# Editing a minibinder against a protein phosphatase 2C-like protein

Our target is a protein phosphatase 2C-like protein from Actinomycetes. The site has two parts: an exposed strand edge, where a binder can pair backbone to backbone, and a neighboring helical face that mixes small nonpolar side chains with histidines and charged ones.

Here is the target: MEIAAATLASPGSPNDDTYIAGQGFAAVLDGATAPKDRDSGCVHDVPWLVARLSGHLAALLTHEDQTPLPRLLAATIERTRADHGDTCDLSNPDSPSSTVTVLREGPNTVDYLVLGDSPLVLRGPGDTVQAIVDDRVEHLPSYTYEAVARLRNSPEGFWVASTDVGAAGHALTGSLPRGEVTRALLLTDGASRLADRYGRDWPDLLVTAEKSGPQTLLNEVRAADATAPASRGKRFDDATAVWCRLA

And here is our starting minibinder, 67 residues long: MRYRFRVAMEDGRITATFTDLETGASFEIEVSYDPDASPRERAEFIEMIEEATAEEFEEAVRRRAAR

Here is the predicted structure of the unmutated complex.
């Protein structure tokens, strides 16, 4: 697997995105926490969380290359829970969390896992393109702060990597024969908004990343954000794109 | 059990590279850090990244050696 990656912070903020680029695997993580005026129950910040998650996950992907991806993510969350020690209230629903999107090229299959709104785009030999999108966060009954906190890691809500080891079992997963995936693109939501907000289609994003590099996608989303109407939440978000060539 | 851990730091980003010296398997992780962090704070953050991955390498070695 050949990998090209780019990431770009929201202006004036730390970048809460992370990516992993390995031999035969790639991942993106989009970290989040409660607003600054809210108690997360955690003495750590989002960069700490995504560094712990990504460190455990990357090592497990390297050494446990036959283990199903949901089990690797469950182990990752369990180890990250232990990393908090006695200093954090892990029952607080505002504990730092992350999306996780993983692609793994094995000897016979290409395996994937998507937990949260970081899309995976796949292209096959016949130029067929599919996107794996966890859009559960787009279908909540309420978007008040309190409602979102209660719906995080719940059957009626959406699932992220945080303090609930069982969240791993709710990821969107699949396995394709190795020859059926030739190219992939992993995006955090700050990058995938090119499709969600600005009308680009998934094949076009994949071609752009392949021909011009993932950093070109990030420049394009940032330019679109700069001119967009202010009614769509944050003007800028952390944005990450990871392009993969499979054998 | 042996590995190589290397970091590159630029403009609020850390690129950490791990290499398993027995197998040659490697990966790269990119995370942000506070660009105004002191040298001590940066060193502690880098050590934290290495610690997470080193724990998994140690566990993998134990599994391979299991009776």
């Amino acid at each position: 697997m050949e990998i090209a990656a780019a990431t770009l912070a929201s202006p004036g903020s730390p970048n809460d995105d992370t990516y992993i680029a390995g031999q035969g695997f790639a991942a993106v993580l989009d970290g989040a926490t409660a607003p600054k005026d809210r108690d997360s129950g955690c003495v750590h910040d989002v960069p700490w969380l995504v560094a712990r998650l990504s460190g455990h996950l990357a090592a497990l992907l390297t050494h446990e290359d036959q283990t199903p991806l949901p089990r690797l993510l469950a182990a990752t969350i369990e180890r990250t829970r232990a990393d908090h020690g006695d200093t954090c209230d892990l029952s607080n629903p505002d504990s730092p969390s992350s999306t996780v999107t993983v692609l793994r090229e094995g000897p016979n299959t290409v395996d994937y896992l998507v937990l949260g709104d970081s899309p995976l785009v796949l292209r096959g030999p016949g130029d067929t393109v599919q996107a794996i999108v966890d859009d559960r966060v787009e279908h909540l009954p309420s978007y008040t702060y309190e409602a979102v906190a209660r719906l995080r890691n719940s059957p009626e809500g959406f699932w992220v990597a945080s303090t609930d080891v069982g969240a791993a079992g709710h990821a969107l997963t699949g396995s394709l024969p190795r020859g059926e995936v030739t190219r992939a693109l992993l995006l955090t939501d700050g990058a995938s908004r090119l499709a969600d907000r600005y009308g680009r289609d998934w094949p076009d994003l994949l071609v752009t990343a392949e021909k011009s590099g993932p950093q070109t996608l990030l420049n394009e989303v940032r330019a679109a954000d700069a001119t967009a109407p202010a009614s769509r939440g944050k003007r800028f978000d952390d944005a990450t794109a990871v392009w993969c060539r499979l054998a | 059990m042996r590995y190589r851990f290397r970091v590159a730091m630029e403009d609020g980003r850390i690129t950490a590279t791990f290499t398993d010296l027995e197998t040659g398997a490697s990966f790269e992780i990119e995370v942000s850090y506070d660009p105004d962090a002191s040298p001590r704070e940066r060193a502690e953050f880098i050590e934290m990244i290495e610690e997470a991955t080193a724990e998994e390498f140690e566990e993998a070695v134990r599994r391979r050696a299991a009776r």

Every structure and outcome we discuss is a model's prediction, so experiments might tell a different story.

At the outset, the binder's third strand pairs with target Tyr19, Ala21 and Gln23, while its helix lies along the target's helix from Pro47 to His63. We compare each mutant with the incumbent, meaning the best design so far.

## E47R

We begin with E47R, a charge reversal in the binder's helix, which is computed to be favorable. Neither glutamate nor arginine holds a lasting contact with the target, and binder Val31 even loses its packing against target Ala51. The contacts don't explain the gain. This mutant becomes the incumbent.

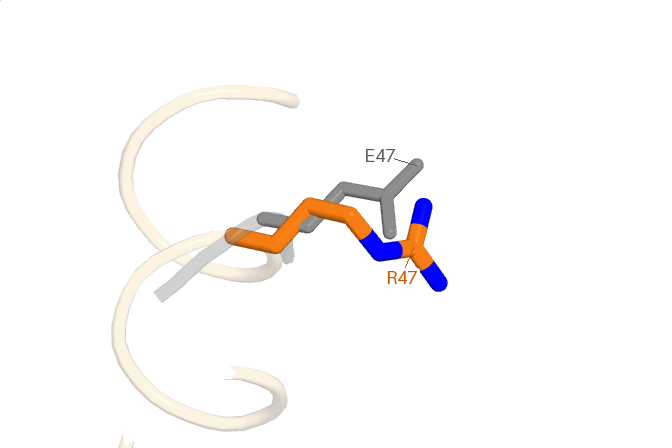
E47R is shown with the old side chain gray and the new one orange; target residues are blue in close-ups, but none is near enough to draw here. Here and below, any dashes link polar atoms that lie close in one sampled model; some don't hold up in repeat predictions, and the text doesn't count them.

## S32H

With S32H, in the third strand, the modelled interaction gets much weaker. Serine rests against target Asn15, whereas histidine leans on target Thr7. Binder Glu30 loses its own contact with that threonine, and binder Ser26 loses a hydrogen bond to target Gln23. The ring may be too bulky for the serine's niche, so we keep serine.

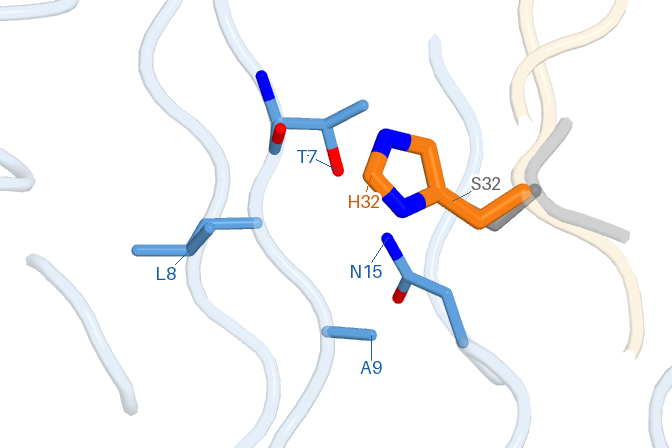
S32H is shown with target Thr7, Leu8, Ala9 and Asn15.

## R13Q/F18H

R13Q/F18H, a pair of edits in the second strand, is predicted to be very damaging. Binder Arg13 only grazes target Thr7, and glutamine brushes both Thr7 and Asn15. Binder Phe18 lightly touches target His63, while histidine finds no lasting partner. A hydrogen bond from binder Ser26 to target Gln23 also goes. These small changes hardly explain so large a drop, and we cannot divide the blame. Neither edit stays.

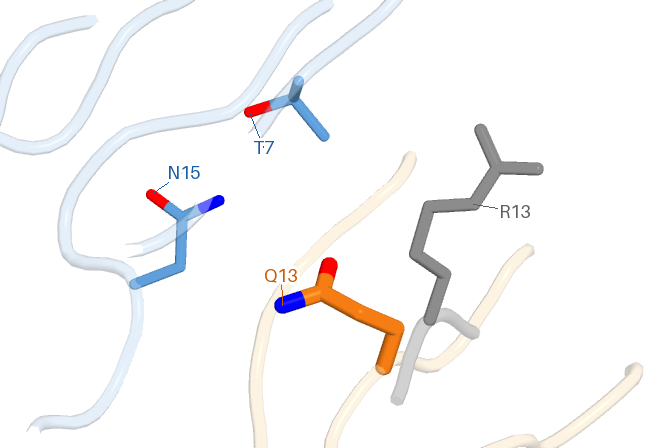
R13Q appears beside target Thr7 and Asn15.

## I29D

The I29D mutant is expected to be a far weaker binder. In the middle of the pairing strand, binder Ile29 nestles against target Ser54 and Ala58. With aspartate, the binder cannot be placed reliably, so we have no new contacts to read. The likely problem is the cost of burying a charge where a hydrocarbon side chain fits. Isoleucine remains.

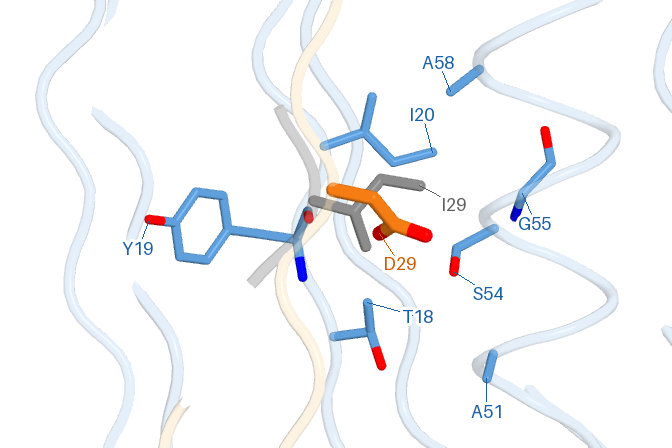
I29D is laid onto the earlier design's pose, among target residues including Ile20, Ser54 and Ala58.

## S26Y

S26Y is predicted to be tolerated, with no real change. Binder Ser26 makes hydrogen bonds with target Gln23, including one between backbones. Tyrosine preserves the backbone pairing and lays its ring against that glutamine, while binder Glu30 slips off target Thr7. Backbone pairing may be what matters most at this position. The incumbent stands.

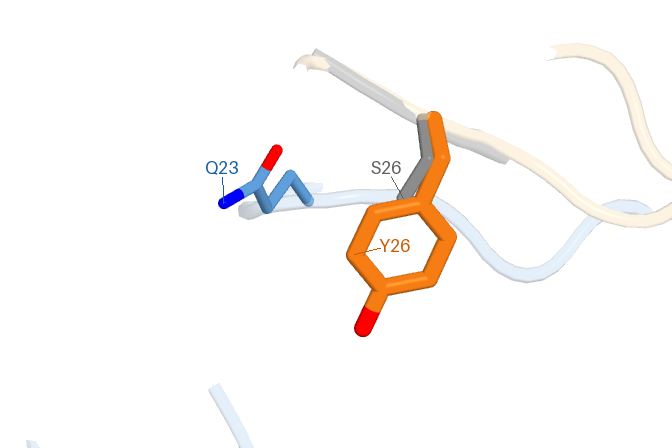
S26Y is drawn next to target Gln23.

## F27L/E30I

Together, the edits F27L/E30I are computed to be strongly unfavorable. Binder Phe27 spreads across target Phe25, Ala58, Ala59 and Thr62, of which leucine reaches only Thr62. Binder Glu30 hydrogen-bonds to target Tyr19, but isoleucine pairs with target Ala21 instead.

Notice that the strand has slid: binder Ser32 now pairs with target Tyr19, and binder Glu28 loses its bonds to target Tyr19 and Ala21. Removing the aromatic anchor may allow this, although either edit could contribute. We discard both.

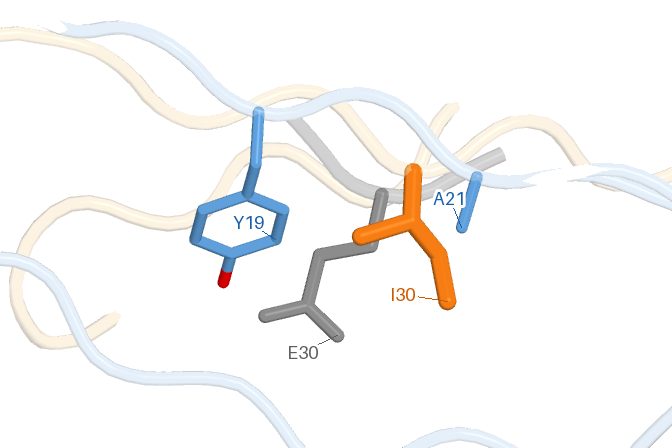
E30I is shown with target Tyr19 and Ala21, with the old binder laid onto the new pose.

## E30N

With E30N, the modelled interaction gets much stronger. Like glutamate, asparagine pairs with the backbone of target Tyr19, makes a further hydrogen bond to it and lies against it. The contact with target Thr7 goes, as does binder Glu28's hydrogen bond to the tyrosine, while binder Arg13 gains one to the backbone of target Asp17.

A shorter, neutral amide plausibly offers the same polar bonding without the cost of stripping water from a charge. Asn30 joins Arg47 in the new incumbent.

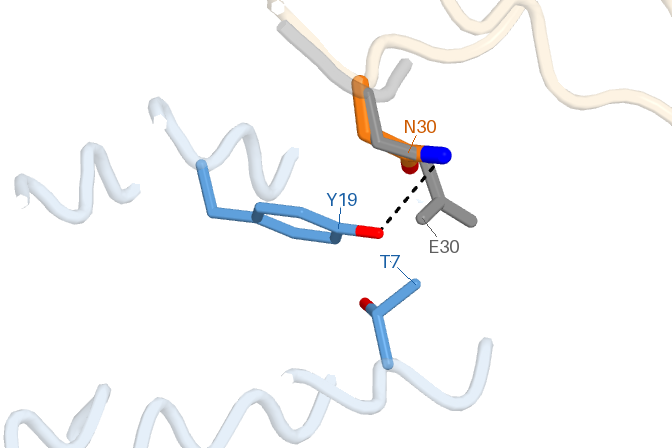
E30N appears with target Thr7 and Tyr19.

## F27R/E28M

F27R/E28M is expected to give a much weaker binder. Arginine abandons the phenylalanine's patch on target Phe25, Ala58 and Ala59, holding only to Thr62 through packing and a hydrogen bond to its backbone. Binder Glu28 pairs with target Ala21, whereas the methionine's backbone bonds to target Gln23.

The strand slides again, and binder Arg13 lets go of target Asp17. Both shifted mutants lack the ring at binder position 27, which is suggestive, though neither isolates it. We keep the incumbent.

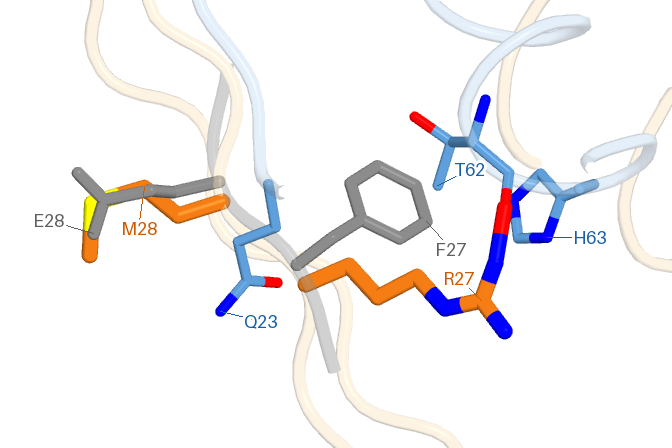
F27R/E28M is shown with target Gln23, Thr62 and His63, with the old binder laid onto the new pose.

## F27Y/F45E

The combination F27Y/F45E is computed to be unfavorable. Tyrosine retains all of binder Phe27's packing partners, and binder Val31 gains contact with target Thr18. Over in the helix, binder Phe45 sits against target Pro47 and Ala51, which glutamate scarcely reaches. A charge facing that nonpolar patch seems the likelier cause, but we cannot exclude the tyrosine's added hydroxyl. Both phenylalanines stay.

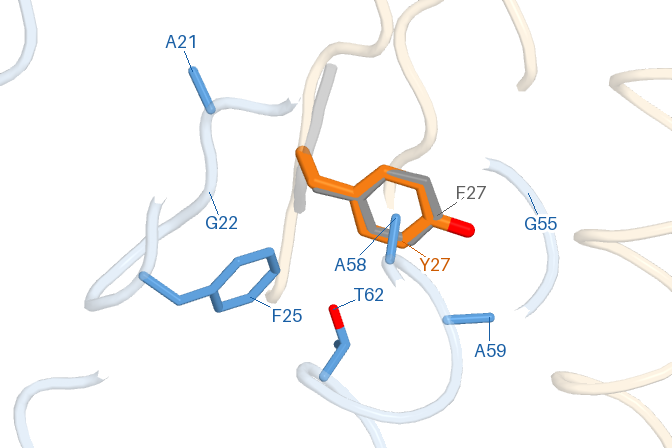
F27Y is surrounded by target residues including Phe25, Ala58, Ala59 and Thr62.

## R64L

Near the end of the binder's helix, R64L is predicted to be damaging. Arginine just brushes target His63, and leucine has no persistent contact at all. That tells us little about the cause; perhaps this peripheral position suits a water-loving side chain. We retain arginine.

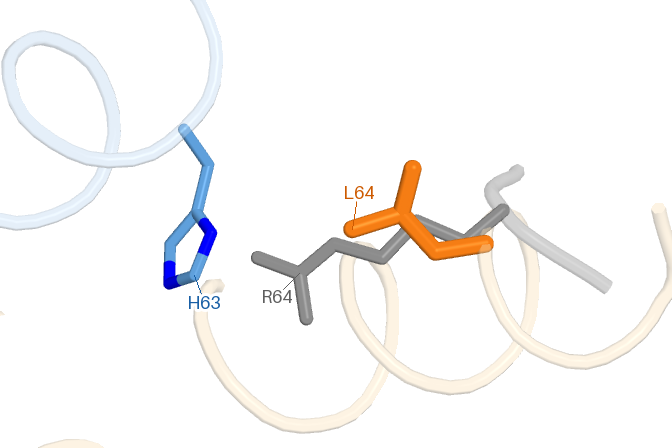
R64L is drawn with target His63.

## R63E

The modelled interaction gets weaker with R63E. From the helix, binder Arg63 forms a salt bridge with target Glu64. Glutamate puts a negative charge beside that same acid, so attraction presumably gives way to repulsion. Binder Ser26 also drops its hydrogen bond to target Gln23. The edit is set aside.

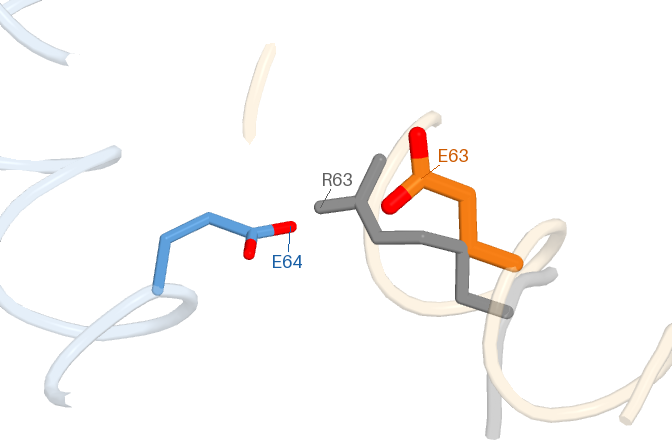
R63E appears beside target Glu64.

## D20L/R63K

D20L/R63K is expected to bind about as well as the incumbent. In the second strand, binder Asp20 skims target His63, whereas leucine settles against target Thr62. Lysine loses the arginine's salt bridge to target Glu64 and lies near the positive target Arg79.

Among other changes, binder Met1 gains contact with target His63, and binder Phe45 loses target Ala51. New packing may offset the missing bridge, or the bridge may matter less than avoiding an acid here. Neither edit is carried forward.

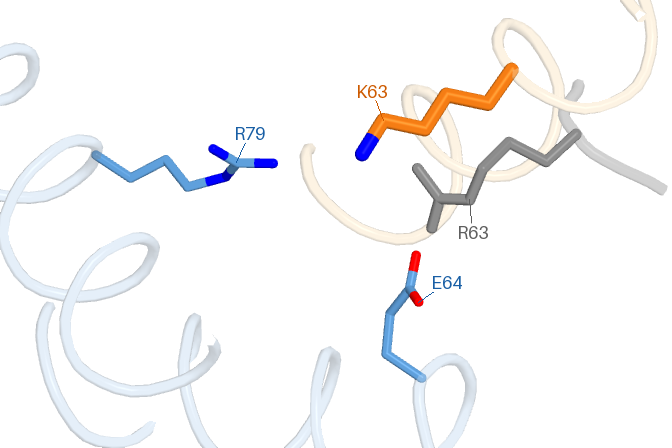
R63K is shown with target Glu64 and Arg79.

## E28T

E28T is computed to be neutral. Threonine, a good strand former, keeps the glutamate's backbone pairing with target Ala21 but not its packing there. Binder Ile49 picks up target Ala51, and binder Ser26 loses its hydrogen bond to target Gln23. This position seems to contribute mainly through its backbone. Glutamate stays in place.

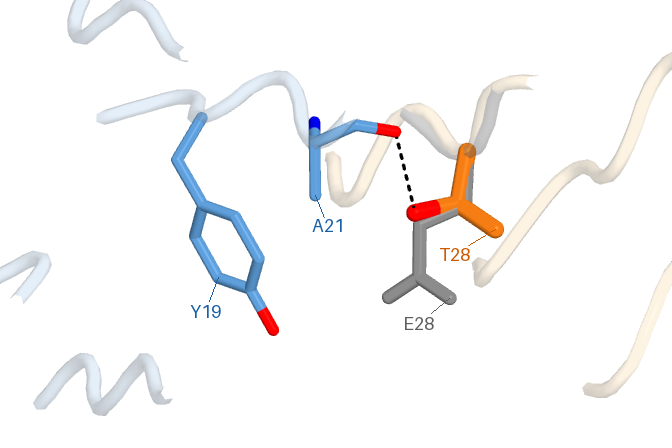
E28T is drawn alongside target Tyr19 and Ala21.

## F18L

We expect a weaker binder from F18L. In the incumbent, binder Phe18 reaches from the second strand to rest on target His63, and leucine fails to sustain that contact. Binder Phe27 also loses target Thr62, and binder Ser26 its bond to target Gln23, although the helix gains packing on target Ala51 and Arg52. A large, flat ring probably meets the histidine better, and we keep it.

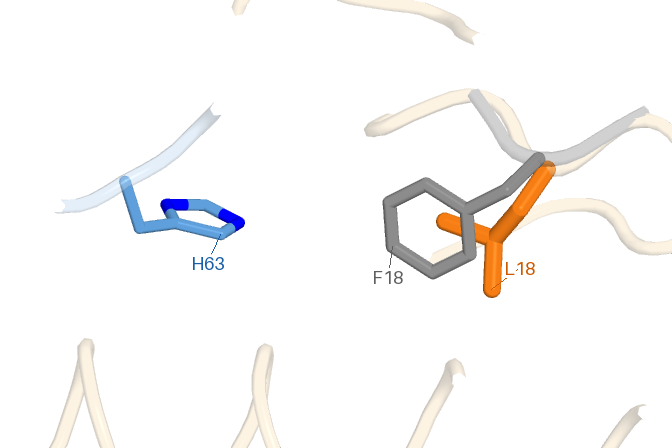
F18L appears with target His63.

## M48A/E56S

M48A/E56S shortens two helix side chains and leaves the modelled interaction about the same. Binder Met48 lies against target Trp48 and Arg52, while alanine only grazes Arg52. Serine gives up binder Glu56's salt bridge to target Arg79 and much of its packing, yet hydrogen-bonds to both target His56 and Arg79.

Meanwhile, binder Ile49 and Ala52 gain contacts along the target helix, which may compensate. The incumbent is unchanged.

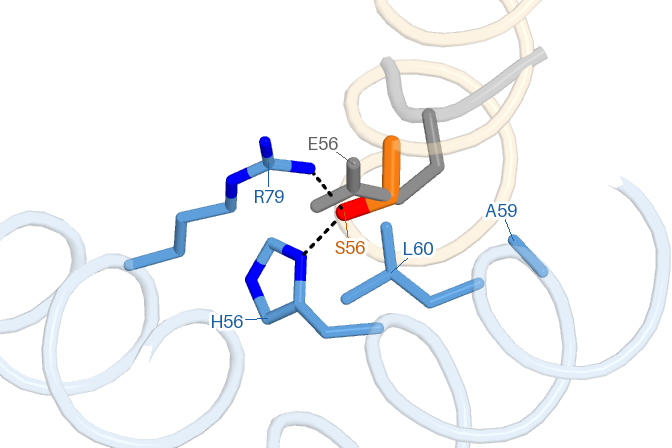
E56S is shown among target His56, Ala59, Leu60 and Arg79.

## V31I/T53I

V31I/T53I is predicted to be advantageous. On the pairing strand, binder Val31 only skims its neighbors, while isoleucine, one carbon larger, packs against target Thr18, Val50 and Ala51. At binder position 53, in the helix, both threonine and isoleucine cover target Gly55. The backbone of binder Met48 also gains a hydrogen bond to target Arg52.

Fuller nonpolar packing is a reasonable explanation, though we cannot credit either edit alone. Both enter the incumbent.

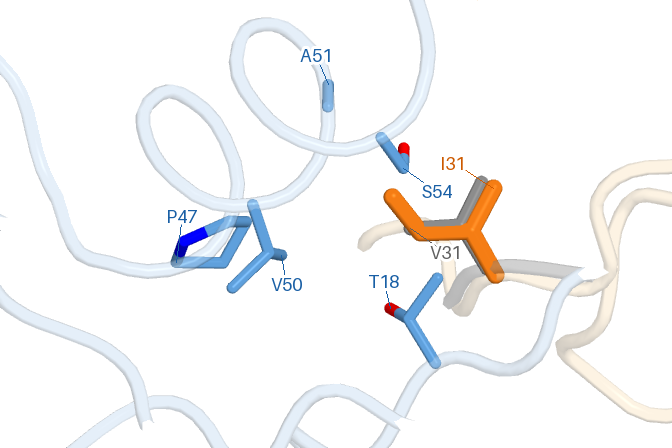
V31I is drawn with target Thr18, Pro47, Val50, Ala51 and Ser54.

## F45L

F45L is predicted to be tolerated, performing much like the incumbent. Leucine keeps the phenylalanine's contact with target Pro47 and gives up target Ala51, which binder Ile49 now covers. Set beside the earlier mutant carrying glutamate here, this suggests that nonpolar character matters more than a ring. We stay with phenylalanine.

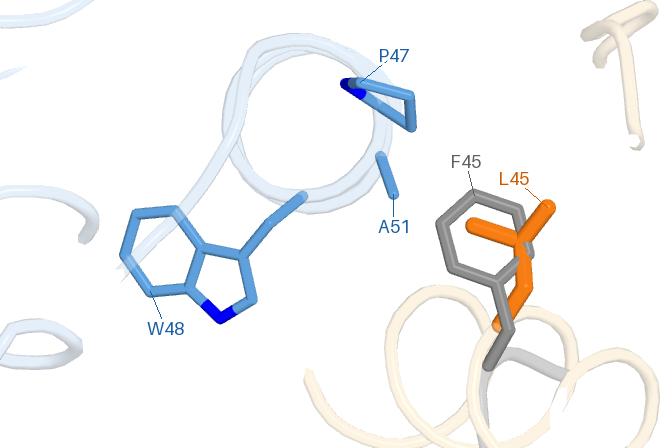
F45L appears with target Pro47, Trp48 and Ala51.

## E30N/V31I/E47R/T53I and what the target wants

The best design overall carries E30N/V31I/E47R/T53I. It is expected to be a much stronger binder than the starting design, and its interface is predicted with confidence.

Here is its sequence: MRYRFRVAMEDGRITATFTDLETGASFEINISYDPDASPRERAEFIRMIEEAIAEEFEEAVRRRAAR

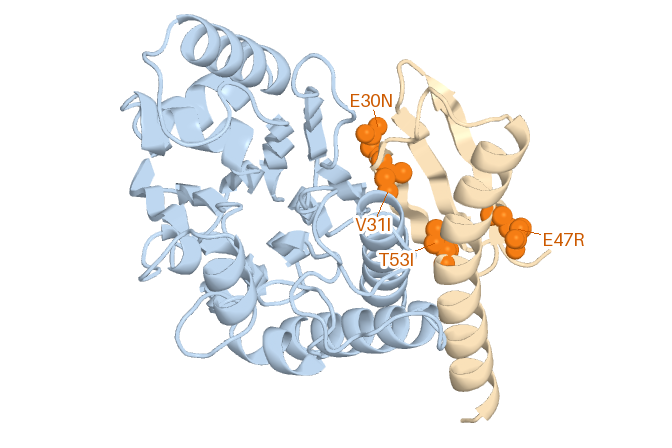
The whole final complex shows the target in pale blue and the binder in pale orange, with side chains that differ from the start as orange spheres.

So what do the predictions favor? First, they favor a binder strand held in register with target Tyr19 and Ala21. Neutral asparagine suits binder position 30, and small serine suits 32, while 26 and 28 each accept an alternative that preserves the pairing. Toward the target helix, the preferred pattern is an aromatic ring at binder position 27 and isoleucine at 29, 31 and 53, though the evidence for 27, 31 and 53 comes from paired edits.

Around that core, the predictions favor binder phenylalanine at 18, a nonpolar side chain at 45 and a positive one at 63. They also prefer arginine at binder positions 47 and 64, for reasons the contacts leave unclear, while 48 and 56 can be shortened together. They argue against a charge at binder position 29, histidine at 32, an acid facing target Glu64, and combinations that remove the ring at binder position 27 and let the strand slide.